The target was a BFN domain-containing protein from Bacillota, or possibly one domain of it. Its binding site combined strands near the N-terminus with a largely hydrophobic run of helices near the C-terminus.

Target sequence: MLIPVKVKQIVLDQTLNPVVLLGEPEGNQVLPIWVGPFEAQAIALAMQGILTPRPLTHDLLRSLCENLGVEVNKVLVQDIRDGTYYAELYLRQGDREVVVDARPSDAIALALRTNAPLYITEKVAAYTLNVEDLVSEDQAEELQQMLTDIKPEVDKKHLH

Starting sequence of the 64-residue minibinder: SIIEELKEEARRMLEKYRNEFEFLFGEKGISYEDVEEAVEYMSEDDLRRLLEILEDMLEAIQSI

Predicted complex (target, then binder):
Amino acid sequence: MLIPVKVKQIVLDQTLNPVVLLGEPEGNQVLPIWVGPFEAQAIALAMQGILTPRPLTHDLLRSLCENLGVEVNKVLVQDIRDGTYYAELYLRQGDREVVVDARPSDAIALALRTNAPLYITEKVAAYTLNVEDLVSEDQAEELQQMLTDIKPEVDKKHLH
Amino acid sequence: SIIEELKEEARRMLEKYRNEFEFLFGEKGISYEDVEEAVEYMSEDDLRRLLEILEDMLEAIQSI
Repeated sequence: MLIPVKVKQIVLDQTLNPVVLLGEPEGNQVLPIWVGPFEAQAIALAMQGILTPRPLTHDLLRSLCENLGVEVNKVLVQDIRDGTYYAELYLRQGDREVVVDARPSDAIALALRTNAPLYITEKVAAYTLNVEDLVSEDQAEELQQMLTDIKPEVDKKHLH
Repeated sequence: SIIEELKEEARRMLEKYRNEFEFLFGEKGISYEDVEEAVEYMSEDDLRRLLEILEDMLEAIQSI
């Protein structure tokens, strides 16, 4: 069974390594995937809809698909072996169907540029984390209370 | 002053880790912009607590 996901965010770990967070649109589970900085940039640019003056690598890959009549049907994070995630591009050219092995980072970057749906397998989903386990509810309530207590002072800075 | 040093550190951490903050706290209805703006008006106690919460946030991300 394939589980539909999207890129929810890109975050930095404590040593500033980029981590792509995949998850169901309305879910609390996320799959963390460590990626390289250039690939993280490619994903971030696509998420923000930012166009560069010259095509970057993943823009070129999209253009090759377009000019050769190749449709990206879906991207699947298919497997994990020894801590490494494996992804697949499901491509169609006319009547021909091809499955191409790819790094998750490159597959995600292409999926965002082609609006292809992203999926993970049930095996890969076993490695998801619950976001609620990452943040104390007490800390969230405390931040909200601080904001509530300070709001009159923030509003006052715009007087005069 | 110690309060201004705390404000500078809080601003630095919020700016550097904006995506992490929005991911973890945005789902709970806490606006990054509201917190960033509020730093100027926080007491020393509030600032120390904010920094502690941000440090715990980073430890949580690292545990991923």

Initially, the binder's helix 2 hydrogen-bonded to the strand backbone at target I10 and L12, helix 3 lay against target L147 and I150, and helix 4 ran from target M146 toward Q14. All structures and outcomes here were computed predictions, with no measurements behind them. Each candidate was built from and compared with the parent sequence, the best design up to that point.

With F25Y/Y41V, predicted affinity rose, and both changes were kept. In helix 2, Y25 touched target V135, A140 and L143, as phenylalanine had. In helix 3, the smaller V41 retained target E153 and K157 but lost I150 and V154. These contacts did not explain the gain.

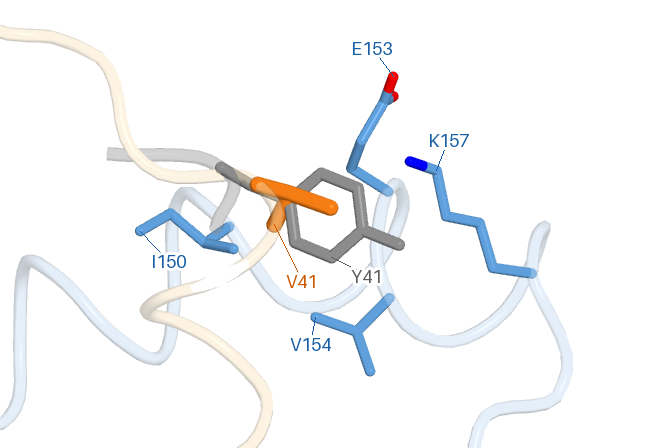
Y41V beside target I150, E153, V154 and K157, with the old side chain gray, the new one orange and target residues blue. The close-ups each come from a single predicted structure, whose polar contacts are dashed; the text counts only contacts that most of the models share.

A38Y/I53N scored below the parent sequence and was dropped. In helix 3, tyrosine extended alanine's contact with target I150 to L147, K151 and V154. In helix 4, N53 traded packing against target Q139 for a hydrogen bond to its backbone, while binder D56 lost hold of Q139. Weaker packing there may have outweighed the tyrosine's reach.

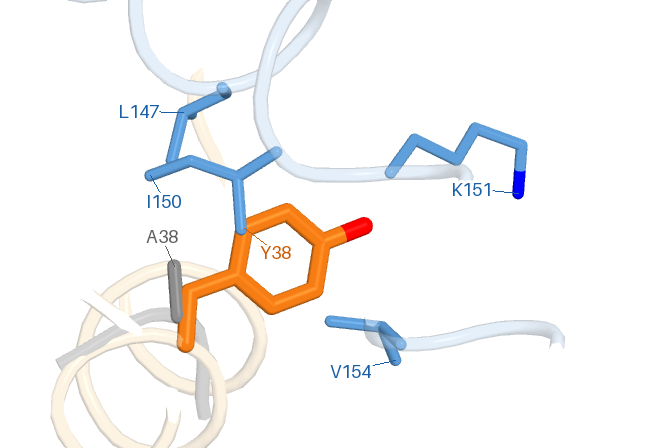
A38Y near target L147, I150, K151 and V154.

K28V/I64M was predicted to be helpful and became the parent sequence. Valine in helix 2 gave up lysine's salt bridge to target E137 and only grazed A140 and Q144. The binder's terminal M64 met the same hydrophobic patch as isoleucine: target P32, W34, L129 and L134. Neither change could be credited separately.

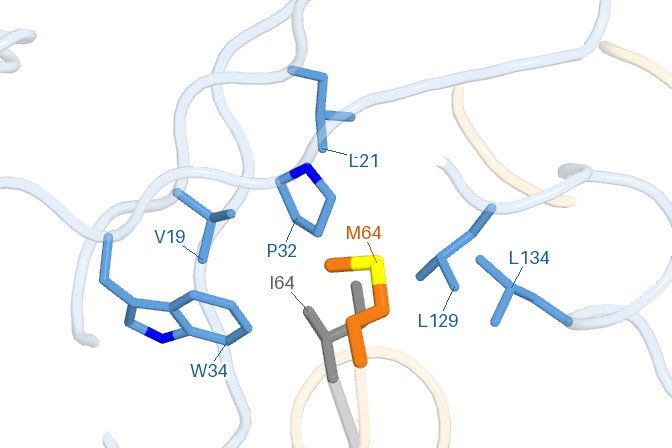
I64M among target P32, W34, L129 and L134.

E20H/D46S made predicted affinity fall sharply and was discarded. Histidine preserved glutamate's contacts with target V11 and L12, including the hydrogen bond to the L12 backbone. In helix 4, the shorter S46 nearly lost touch with target M146, while in helix 2 binder F23 left target V11 and L134. Looser packing perhaps contributed, but the size of the fall remained unexplained.

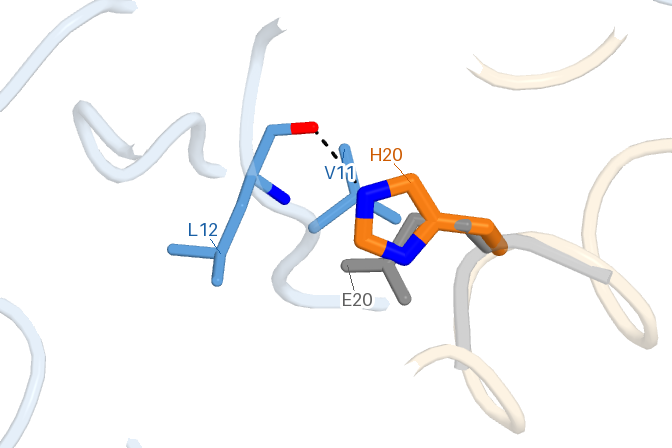
E20H beside target V11 and L12.

The candidate E20Q/M64I scored below the parent sequence, which stayed in place. Glutamine maintained the contacts with target V11 and L12, but I64 reached only target P32, leaving W34, L129 and L134. Poorer coverage of that hydrophobic patch was a plausible cost.

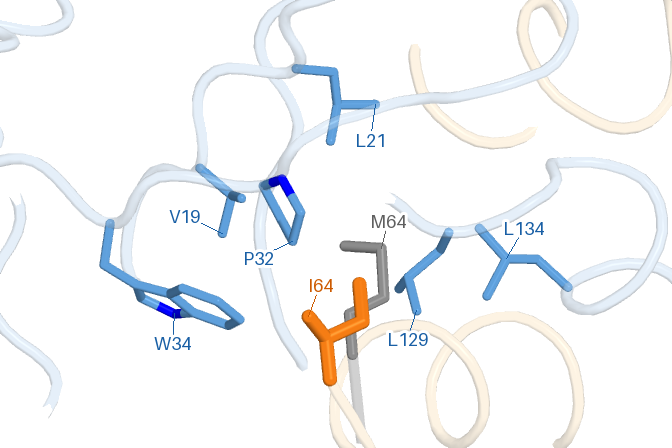
M64I with target P32, W34, L129 and L134.

Y25L/M64I scored above the parent sequence and replaced it. Leucine merely brushed target L143, where tyrosine had also covered V135 and A140, and this time I64 held target W34 and L129. Elsewhere, binder F23 gained target K8 and Q9, and binder E27 formed a salt bridge with target K8. Helix 2 may have settled more favorably against the strand.

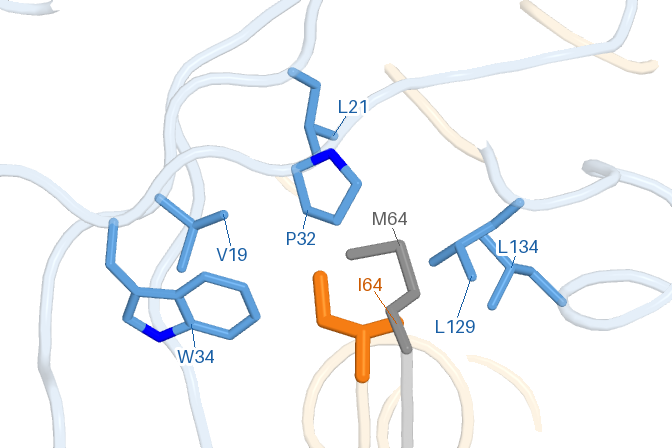
M64I near target V19, L21, P32, W34, L129 and L134.

E20D/A60L was predicted to be very harmful and was not kept. The shorter aspartate still touched target V11 and bonded to the L12 backbone, and L60 in helix 4 met target L134, as alanine had. However, binder F23 and E27 both lost target K8. A shorter reach at position 20 or extra bulk at 60 could have shifted the binder.

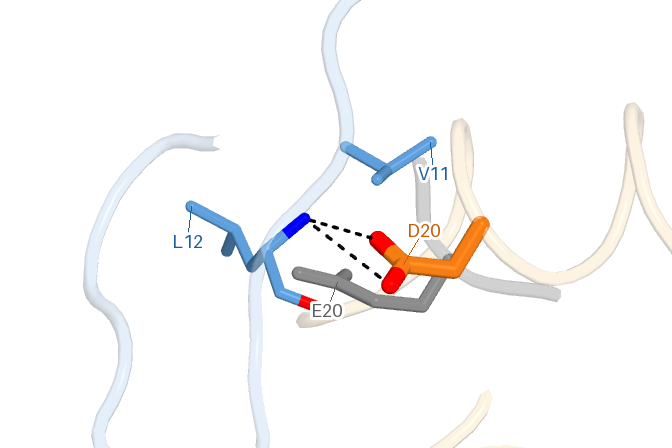
E20D next to target V11 and L12.

V28A/S63N left predicted affinity about level, so the parent sequence stood. Alanine lost target V135 but kept A140 and the hydrogen bond to Q144, which used the binder's backbone and so needed no particular side chain. N63, like serine, hydrogen-bonded to target Q14.

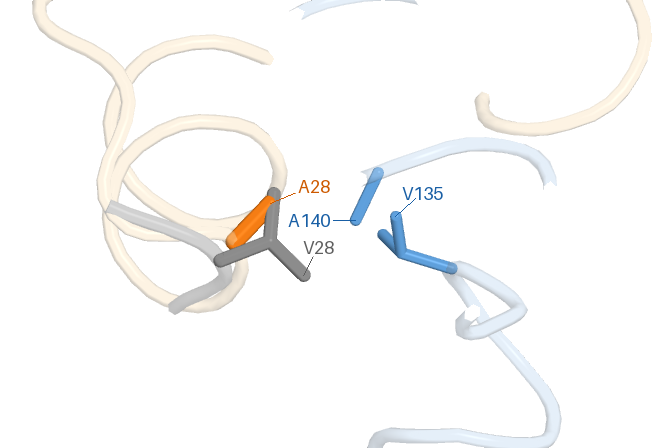
V28A beside target V135 and A140.

With V41G/I61F, predicted affinity fell steeply, and the candidate was set aside. Glycine, which tends to destabilize helices, nearly erased valine's contact with target I150. In helix 4, F61 reached beyond target V11 to L21 and L134, but neighboring binder Q62 and S63 lost their hydrogen bonds to target Q14. The ring may have displaced the helix end.

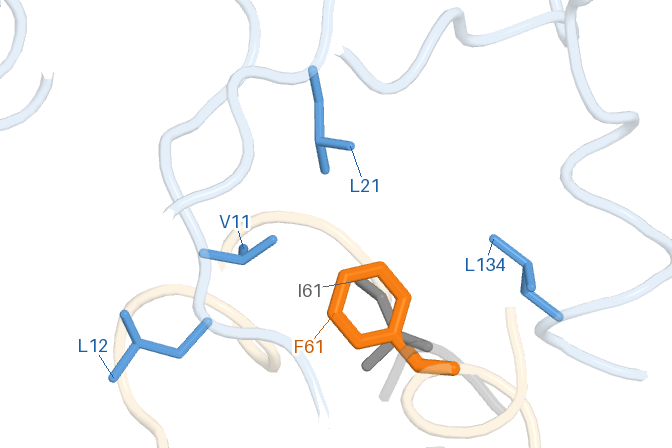
I61F among target V11, L12, L21 and L134.

N19Y/I61F scored far below the parent sequence and was dropped too. Tyrosine stayed against target Q9 but lacked asparagine's hydrogen bond to the I10 backbone. F61 added target L21, and binder Q62 again lost its backbone bond to target Q14. That recurrence cast suspicion on I61F, although it was never tested alone.

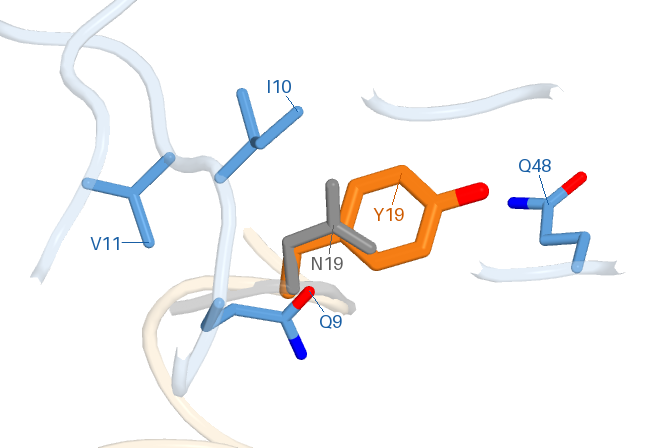
N19Y near target Q9, I10, V11 and Q48.

E20F alone was predicted to be harmless, with no clear gain, and was not adopted. Phenylalanine kept target V11 but could not hydrogen-bond to the L12 backbone. New contacts from binder K16 to target L16, and from binder Y17 to target L12 and D13, may have compensated. Glutamate thus appeared replaceable, a reason for caution in blaming position 20 for the earlier falls.

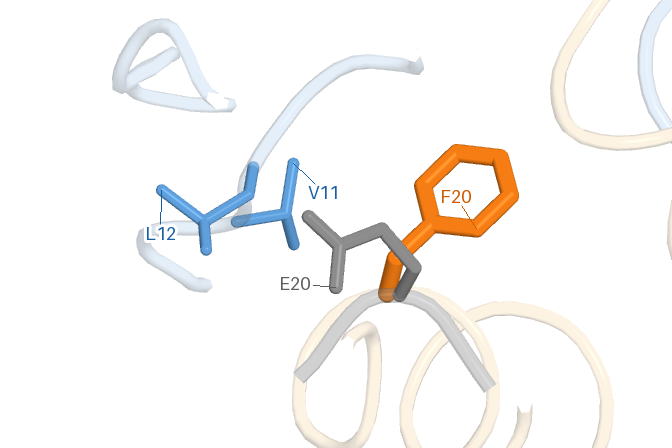
E20F alongside target V11 and L12.

M42F made predicted affinity rise and was carried forward. In the loop after helix 3, both side chains rested on target M146 and I150. The larger, more rigid ring probably fitted this hydrophobic surface better. Binder D56 also regained a hydrogen bond to target Q139.

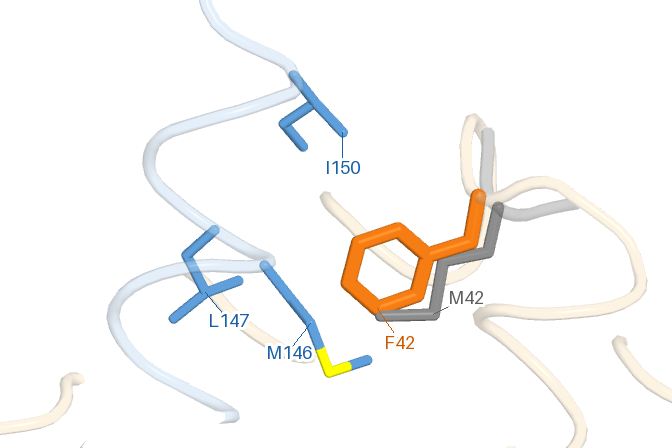
M42F beside target M146, L147 and I150.

D56E scored about even with the parent sequence, which was retained. Both acids hydrogen-bonded from helix 4 to target Q139, suggesting that this polar contact could accommodate an extra methylene group.

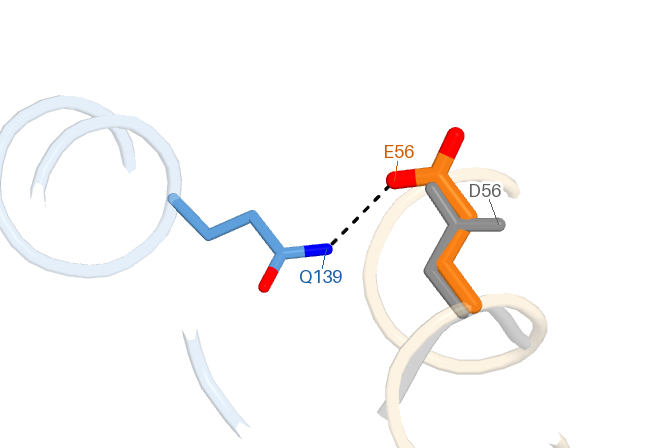
D56E with target Q139.

The double reversion V28K/F42M was predicted to be harmful and was rejected. Lysine kept target V135 and A140 and formed salt bridges to E132 and E137, but the hydrogen bond to Q144 gave way to one with the V135 backbone. Methionine still touched target M146 and I150, while binder I53 and D56 lost target Q139. Undoing M42F might have sufficed for the fall, leaving lysine's effect uncertain.

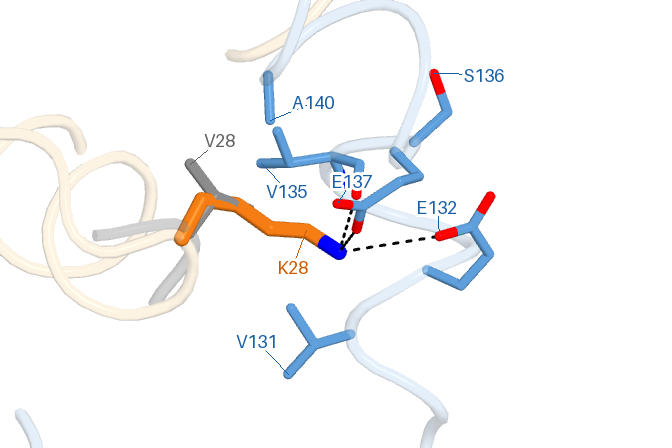
V28K near target E132, V135, E137 and A140.

For V41Y/D56E, predicted affinity hardly moved, and neither change was kept. Tyrosine added target E153, V154 and K157 to valine's contact with I150, and E56 preserved the bond to target Q139. Since D56E had been neutral alone, the tyrosine's wider reach apparently added little.

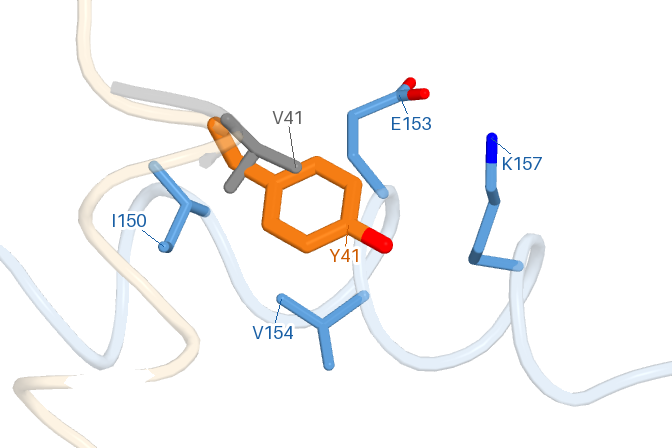
V41Y beside target I150, E153, V154 and K157.

E22A/E27D scored far below the parent sequence and was discarded. In helix 2, E22 had only skimmed target Q9, and alanine made no lasting contact. D27 kept target V131 but lost both the packing and the salt bridge with K8. Aspartate was probably too short to reach that lysine, though E22A may also have mattered.

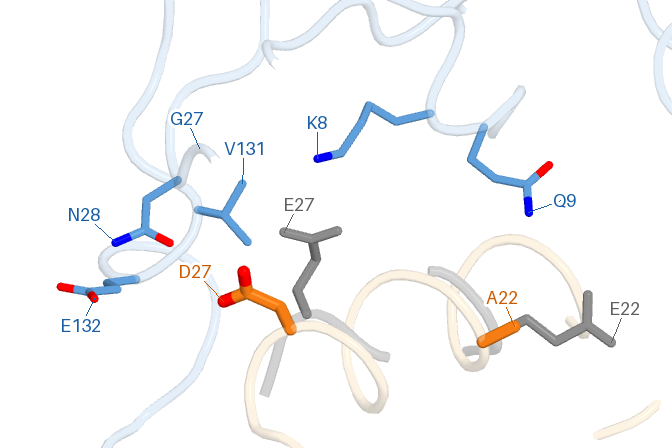
E27D and E22A near target K8, Q9, V131 and E132.

The best design overall was the M42F candidate, which scored far above the start and differed from it by F25L/K28V/Y41V/M42F.

Final sequence: SIIEELKEEARRMLEKYRNEFEFLLGEVGISYEDVEEAVEVFSEDDLRRLLEILEDMLEAIQSI

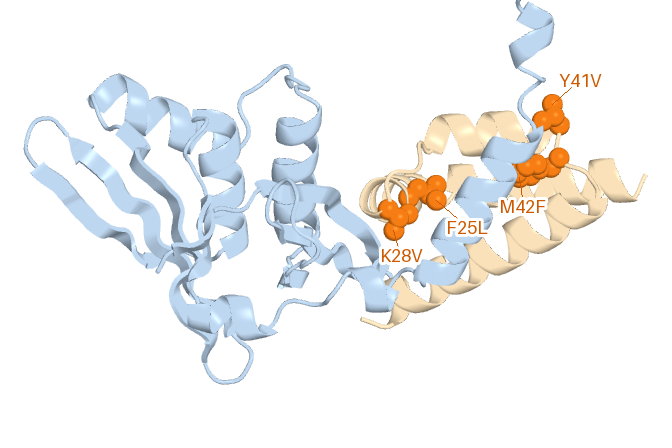
The final complex, with the target pale blue, the binder pale orange and side chains that differ from the start as orange spheres.

Along the target's strands, the predictions favored a binder with N19 bonding to the target I10 backbone, an aromatic F23 against target K8, Q9, L21 and V30, and an acid at 27 long enough to reach target K8. Along the helices, they favored hydrophobic side chains: binder L24 on target L134 and V135, a small residue at 28 against target A140, binder I30 and V35 on target L143 and L147, and phenylalanine at 42 on target M146 and I150, the only change predicted to help when tested alone. At the binder's C-terminus, they favored hydrogen bonds from Q62 and S63 to target Q14 and a hydrophobic residue at 64 covering target W34 and L129. Several of these positions were never varied, so their roles rested on modelled contacts alone.

The binder tolerated phenylalanine at 20, tyrosine at 41 and either acid at 56. On the less certain evidence of paired changes, the predictions argued against extra bulk at 19, 60 or 61, shorter side chains at 27 or 46, histidine or aspartate at 20, and glycine at 41.